The target is a bacterial toxin: MTKQMINYVTVPEFDKDFKTLSKKFRTLEKDFGHMKKYTIETFYEKGVPTTAFVPIEGFCGENYTSNKMRKFSCQSLKGRGSASGIRVIFIWEEETRKITFIEIYFKADQANENKERLQKFIKENFG

The starting binder is a nanobody, numbered sequentially along its chain: QVQLQESGGGLVQAGGSLRLSCAASGTILSIKSNGWYRQAPGKERELVAGINSYDYTVYADSVKGRFTISRDNAKNTVYLQMNSLKPEDTAVYYCAVGTAVGIGHELYYHYWGQGTQVTVSS

A model of the two together, with the target as the first chain:
């Protein structure tokens, strides 16, 4: 029996973002794991619709979708629930079932994602 | 490469019913999501209904309880059963298909039909 598991990868810039934010939000690693299991996997493996993330206009193609997650629960941001202000940018590739995490940021520190990272990744991997 | 052929539109009296069909053909067999959208003159295109390969559905509030989306995988066809039609349902209806399970957002869909006119007279 073959499971259709999601292959999670990160770019180096994401790893730097994550390390920086983890110093500020001590629960981030646990929260991120919960987000993968209960939001991403529920959507892609079980087909359950979600409002937690949406496609990013201009950064989607036939075999990939760039997404912005706006509803992320962070225990270090008490009382905010999924409106924590943490944003996650990721790309889904259908054929390989791969998710590449591109960026994670706190809205108070940065209003919007760095679209140059998305442009670079898309050019290098999808032409 | 997917071609979408819509059918079933037309003129109908208020309170009536129509069934739209959208048949998909071509070399791709990995359709995992289907949607129906509509656009009335002078308005933005809006979601009507969506369904994915796990049979989860979404509906616009304005059509809940009146419209039903369904699919027939053997025929590569998606349907929109429209009951209790109202003049405000008058629009061009577009079908859409996607290769992932996402529904409810236009950017999930990769292929769009040409549209079929539905006109509901009072």
């Amino acid at each position: 029996m073959t499971k259709q598991m999601i292959n999670y990868v990160t770019v180096p810039e994401f790893d730097k973002d994550f390390k920086t934010l983890s110093k500020k939000f001590r629960t981030l690693e646990k929260d991120f794991g919960h987000m993968k299991k209960y939001t991403i996997e529920t959507f892609y493996e079980k087909g359950v619709p979600t409002t937690a993330f949406v496609p990013i206009e201009g950064f989607c193609g036939e075999n990939y979708t760039s997404n912005k997650m706006r509803k992320f629960s962070c225990q270090s941001l008490k009382g905010r629930g999924s409106a924590s202000g943490i944003r996650v940018i990721f790309i889904w590739e259908e054929e390989t079932r791969k998710i590449t995490f591109i960026e994670i940021y706190f809205k108070a520190d940065q209003a919007n994602e760095n679209k140059e990272r998305l442009q670079k990744f898309i050019k290098e991997n999808f032409g | 490469q997917v071609q979408l052929q819509e059918s079933g539109g037309g003129l109908v009296q208020a309170g009536g019913s129509l069934r739209l069909s959208c048949a998909a053909s071509g070399t791709i067999l990995s359709i995992k999501s289907n949607g129906w959208y509509r656009q009335a003159p002078g308005k933005e295109r809006e979601l009507v209904a969506g369904i994915n390969s796990y049979d989860y559905t979404v509906y616009a509030d304005s059509v809940k309880g009146r419209f039903t989306i369904s699919r027939d995988n053997a025929k590569n066809t998606v349907y929109l059963q429209m009951n209790s039609l109202k003049p405000e349902d008058t629009a061009v209806y577009y079908c859409a298909v996607g290769t992932a399970v996402g529904i409810g957002h236009e950017l999930y869909y990769h292929y769009w039909g040409q549209g079929t006119q539905v006109t509901v007279s009072s």

Nothing here comes from an experiment: every structure and every effect on binding is a computed prediction.

## Round 1: Y108->N

When Y108->N is introduced into the starting design, our first baseline, predicted binding declines. In the binder's CDR3 loop, Y108 rests against target F43 and P55. Asparagine only grazes that proline, and binder I103 also loses target P49. A small polar group is probably a poor cover for this hydrophobic patch, so Y108 stays.

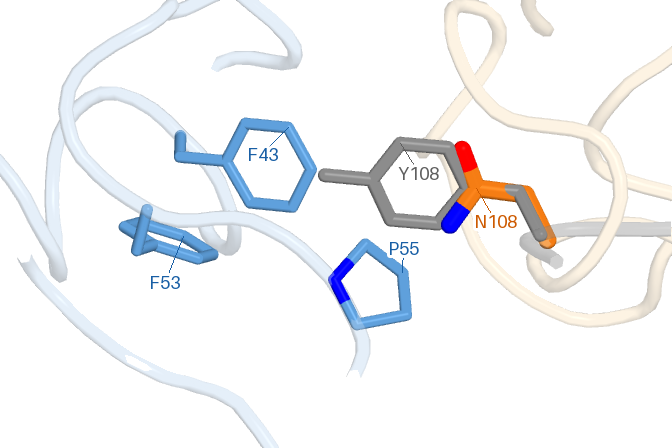
Y108->N beside target F43, F53 and P55, with the old side chain gray, the new one orange and target residues blue. Each close-up shows one of several predicted models, with close polar atoms joined by dashes; the text follows the consensus of the predictions, so the two can differ.

## Round 2: V58->S + L107->V

As a result of V58->S + L107->V, predicted affinity decreases. In CDR2, serine gives up the contact V58 makes with target P49. In CDR3, the shorter V107 keeps target P55 but no longer reaches E57. Binder H105 picks up that glutamate, while I103 and Y108 each lose a hydrophobic contact. Thinner packing is the likely cost, and neither edit is kept.

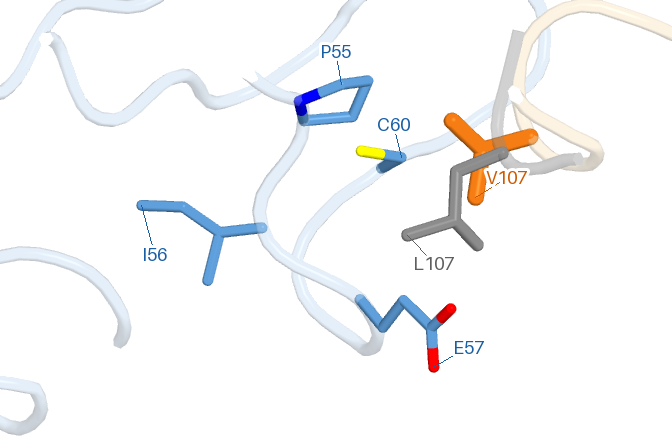
L107->V near target P55, I56 and E57.

## Round 3: T99->H + G102->I

After T99->H + G102->I, the binder is expected to hold on far more loosely than the baseline. Both CDR3 residues start at the edge of contact, T99 by target E62 and E94, G102 by target F43. Larger side chains may crowd these spots, but the variant cannot be placed reliably, so that is a guess.

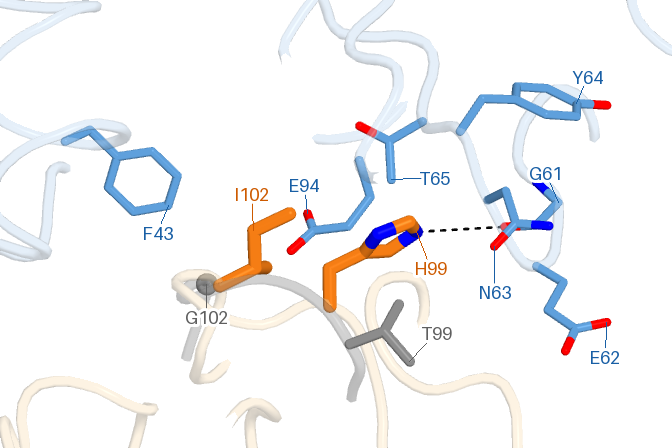
T99->H + G102->I with target F43, E62, T65 and E94.

## Round 4: Y54->K + T99->V

Next to the baseline, the Y54->K + T99->V variant is predicted to bind far worse. In CDR2, Y54 lies over target K46 and G47 and hydrogen-bonds to the backbone of target E45. Lysine would replace that ring with a positive charge beside another lysine, while valine removes the hydroxyl of binder T99. No dependable structure emerges, and either edit could be responsible.

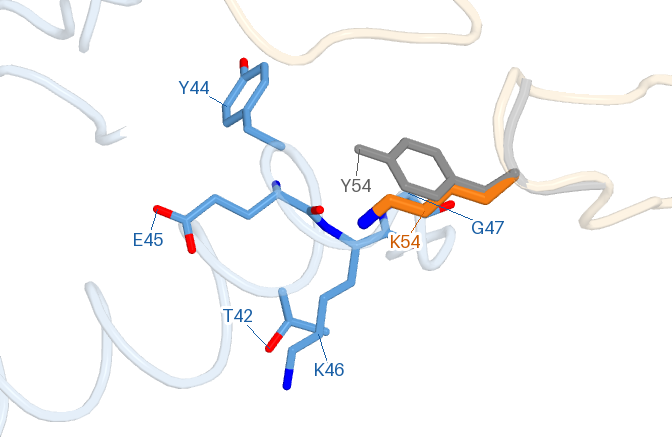
Y54->K, laid onto the earlier design's pose, near target E45, K46 and G47.

## Round 5: V58->W + V101->Y

The computed verdict on V58->W + V101->Y is strongly unfavorable. Binder V58 touches target P49, and binder V101 nestles against target F43 and G47. Big aromatic rings may not fit where these compact valines sit, though the variant's placement is too uncertain to tell. The baseline is still the starting design.

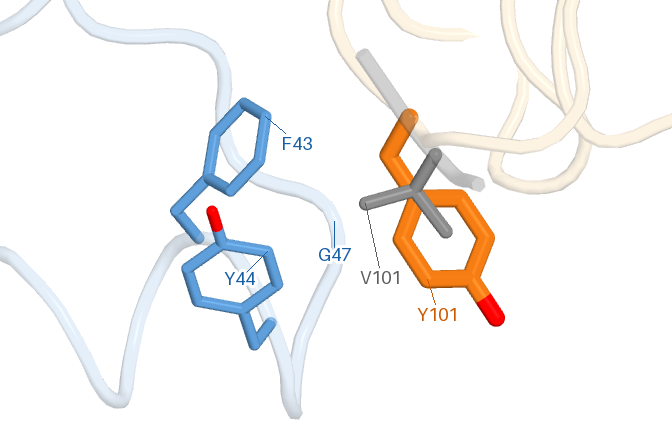
V101->Y beside target F43, Y44 and G47.

## Round 6: H110->Y

When H110->Y goes into the baseline, predicted binding improves. The CDR3 histidine hydrogen-bonds to the backbone of target G61; tyrosine drops that bond and lies against both G61 and E62. Binder T99 gains a hydrogen bond to the backbone of target E62, and binder Y111 now packs against the same residue. This closer fit seems to outweigh binder V58 losing target P49. The edit joins the baseline.

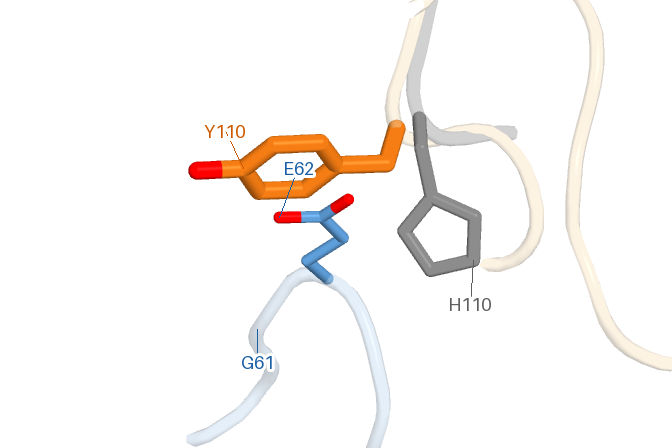
H110->Y next to target G61 and E62.

## Round 7: Y54->F + G104->N

With Y54->F + G104->N, modelled affinity increases. Phenylalanine loses the hydrogen bond to the backbone of target E45 but still covers E45, K46 and G47, suggesting that the ring matters more than the hydroxyl. In CDR3, G104 has no lasting contact, whereas asparagine hydrogen-bonds to the backbone of target T50. Their separate contributions are unknown, and both carry forward.

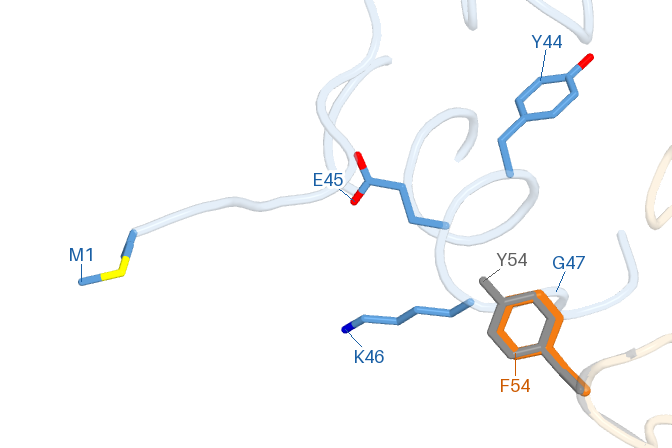
Y54->F alongside target E45, K46 and G47.

## Round 8: L29->S + A100->D

After L29->S + A100->D, the binder is predicted to grip more tightly than the baseline. In CDR1, L29 only brushes target E62, and serine has no steady partner. In CDR3, aspartate trades alanine's faint touch on target E94 for a hydrogen bond to target T65.

Binder T99 also settles against target E94, and binder K32 is no longer close to the like charge of target R97, although binder V101 loses target G47. Better polar pairing plausibly explains the gain. Both edits are kept.

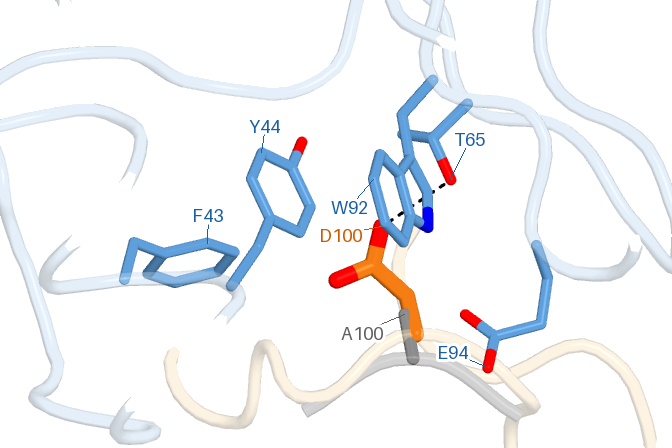
A100->D among target T65, W92 and E94.

## Round 9: T99->Y + H105->R

Compared with the baseline, the T99->Y + H105->R variant is expected to bind far worse. Binder T99 now bonds to the backbone of target E62 and leans on E94, while binder H105 sits on target P55. The bulkier replacements may disrupt these fits, but there is no trustworthy model of their contacts. Both are dropped.

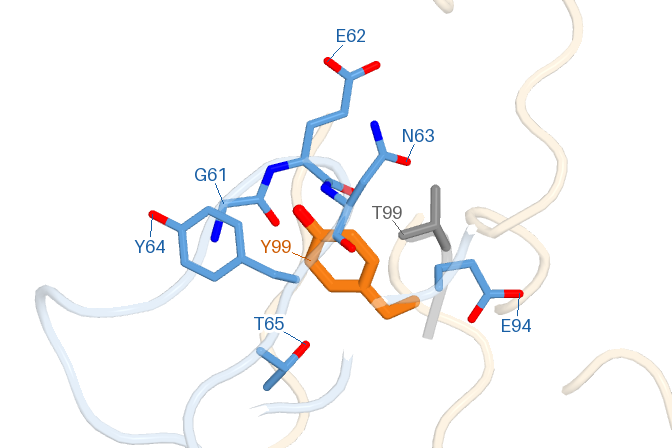
T99->Y, overlaid on the earlier design's pose, near target E62, T65 and E94.

## Round 10: T99->E + N104->H

For T99->E + N104->H, the predicted effect on binding is strongly unfavorable. Glutamate would put a negative charge near target E62 and E94, and histidine may not reproduce asparagine's bond to the backbone of target T50. Without a convincing bound structure, both explanations are tentative. The baseline stands.

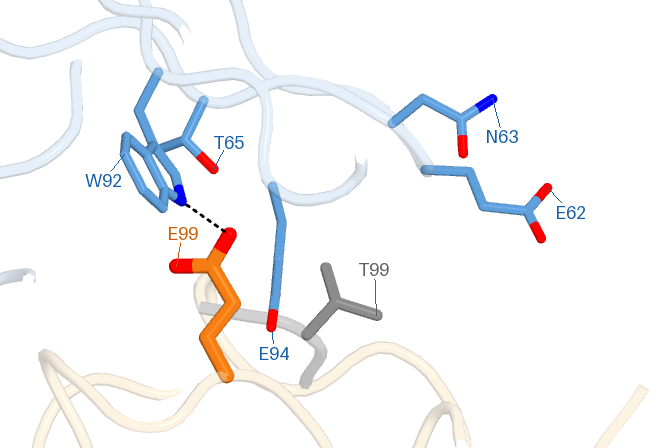
T99->E with target E62, N63, T65 and E94.

## Round 11: F54->V + Y56->F

When F54->V + Y56->F enters the baseline, predicted binding declines. Valine touches only target G47, letting go of E45 and K46, while F56 keeps tyrosine's contacts with target G47, V48 and P49. Binder V101 regains target G47. The lost ring at 54 is the likelier cause, though the pair cannot prove it, and neither edit stays.

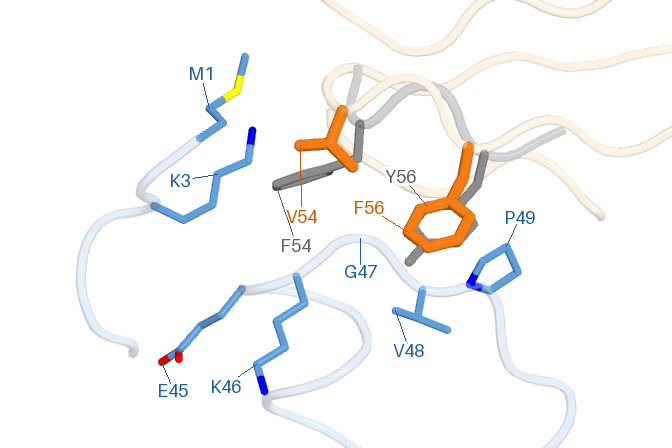
F54->V + Y56->F along the target stretch from E45 to P49.

## Round 12: L107->I

As a result of L107->I, computed affinity falls sharply. Leucine lies against target P55 and E57, but its isomer yields no reliable placement, so contacts do not explain the size of the drop. Like valine in round 2, isoleucine branches right beside the backbone, a shape that may suit this spot poorly. L107 remains.

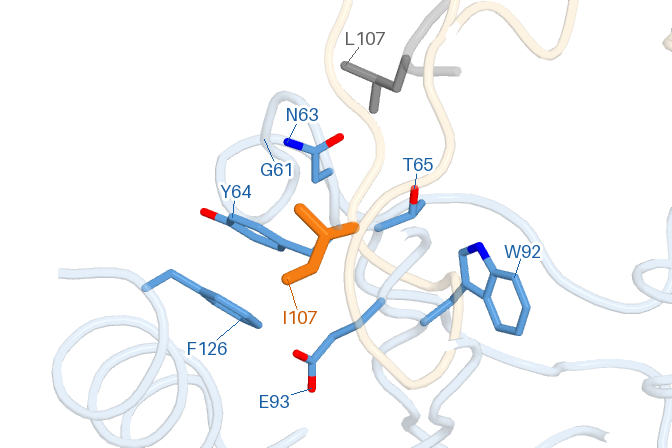
L107->I, laid onto the earlier design's pose, with target G61, N63, Y64, T65 and W92 drawn.

## Round 13: F54->R + D55->G

After F54->R + D55->G, the modelled hold is far looser than the baseline's. Arginine hydrogen-bonds to target Q4 and the backbone of E45, but loses the ring's packing on E45 and K46 and sits near the positive target R97. Binder position 55 has no steady contact either way.

Despite some new contacts elsewhere, the salt bridge from binder K32 to target E94 disappears, as do the bonds from binder T99 and D100 to target E62 and T65. The gains apparently cannot repay those losses, and the pair is discarded.

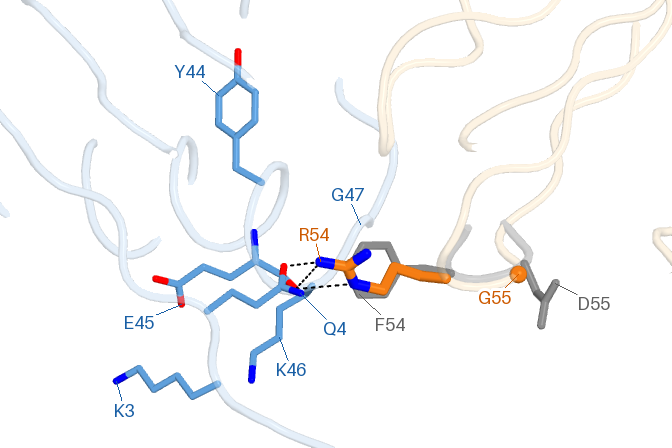
F54->R + D55->G near target Q4, E45, K46 and G47.

## Round 14: Y56->L + G102->L

Set against the baseline, the Y56->L + G102->L variant is predicted to bind far worse. Binder Y56 spreads across target G47, V48 and P49, and binder G102 skims target F43. The leucines remove a flat ring at one site and add bulk at the other. Either could hurt, but their contacts are unresolved. Neither is adopted.

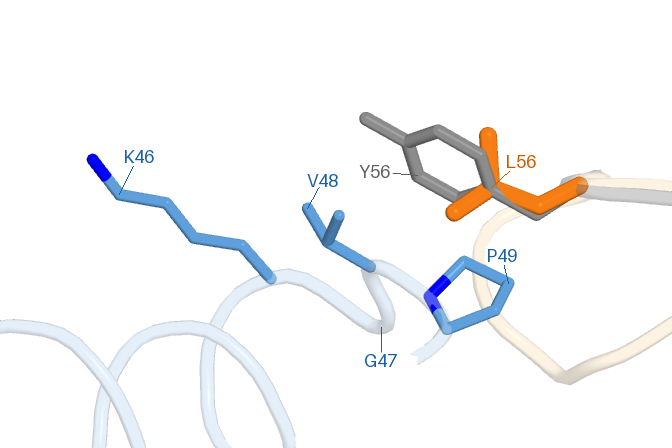
Y56->L, superimposed on the earlier design's pose, beside target G47, V48 and P49.

## Round 15: N104->R

The computed call on N104->R is unfavorable. Arginine lies against target P49 but gives up asparagine's hydrogen bond to the backbone of target T50. No other contact changes, which suggests that the short, well-placed polar group is worth more than the extra packing. N104 stays.

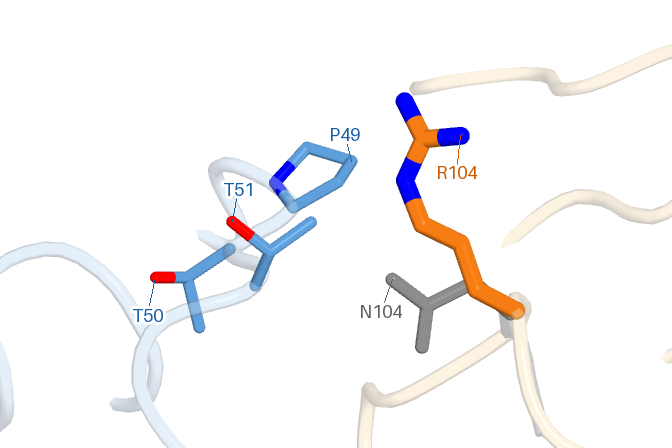
N104->R by target P49, T50 and T51.

## Round 16: N52->P + Y111->K

When N52->P + Y111->K is introduced, predicted binding declines steeply. Binder N52 hydrogen-bonds to the backbone of target G47, and binder Y111 both bonds to and rests on target E62. Proline cannot donate a hydrogen bond and may distort CDR2; lysine complements the glutamate's charge but sacrifices the ring. No clear binding arrangement emerges, and the baseline is unchanged.

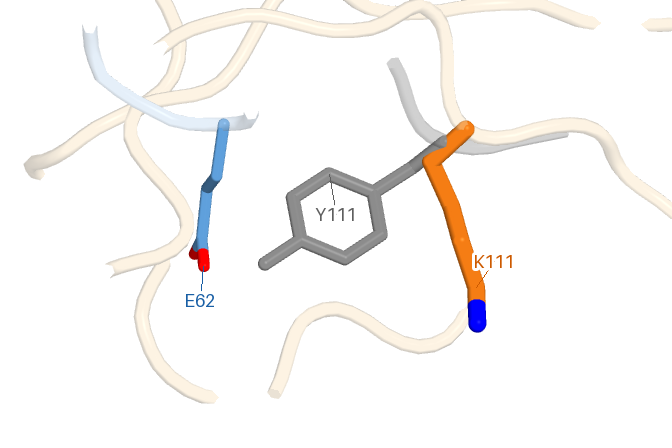
Y111->K, placed on the earlier design's pose, with target E62.

## Round 17: G102->S

As a result of G102->S, expected affinity drops sharply. Serine makes fuller contact with target F43 than glycine does, and a few other packing contacts appear. However, binder K32 loses its salt bridge to target E94, binder N52 its bond to target G47, and binder T99 its packing on target E94. Even a small side chain seems to shift the interface, consistent with rounds 3 and 14. Glycine stays.

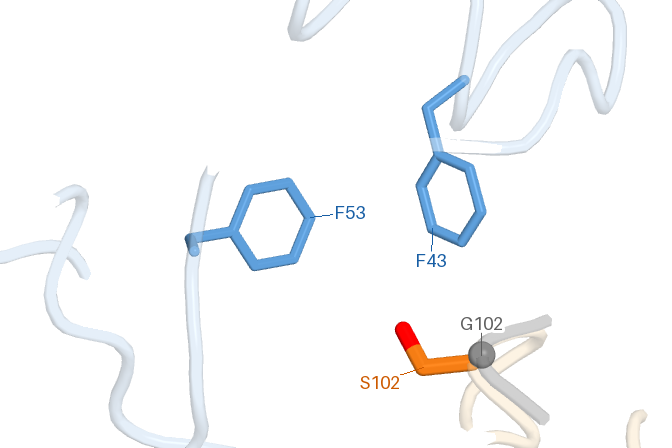
G102->S beside target F43 and F53.

## What this target wants

The best design is the one from round 8, carrying L29->S + Y54->F + A100->D + G104->N + H110->Y. It has a confidently modelled interface and is predicted to bind far better than the start.

Its sequence is: QVQLQESGGGLVQAGGSLRLSCAASGTISSIKSNGWYRQAPGKERELVAGINSFDYTVYADSVKGRFTISRDNAKNTVYLQMNSLKPEDTAVYYCAVGTDVGINHELYYYYWGQGTQVTVSS

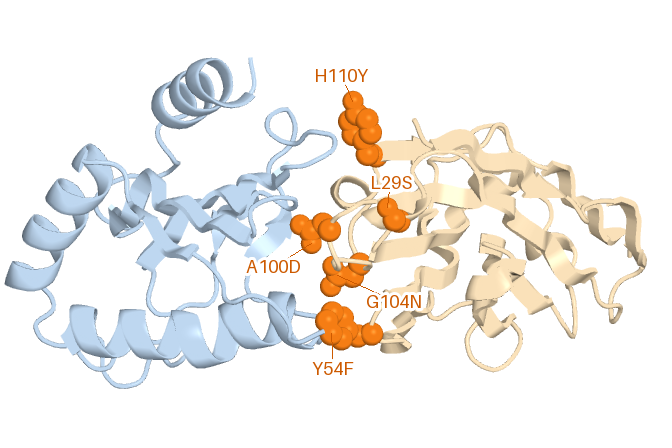
The final complex, with the target pale blue, the binder pale orange and side chains that differ from the start as orange spheres.

The predictions favor aromatic rings spread over the target: binder F54 and Y56 along target E45 to P49, Y108 on target F43 and P55, and Y110 and Y111 around target E62. Binder V101, I103, H105 and L107 fill out the packing, with leucine preferred to isoleucine at 107.

They also favor precise polar partners: binder K32 paired with target E94, D100 bonded to target T65, and the short side chains of N52, T99 and N104 reaching the target backbone at G47, E62 and T50, respectively.

They argue most directly against adding a side chain at binder position 102, shrinking Y108 or lengthening N104. Replacing T99 or removing the ring at 54 also looks risky, though that evidence comes only from paired edits.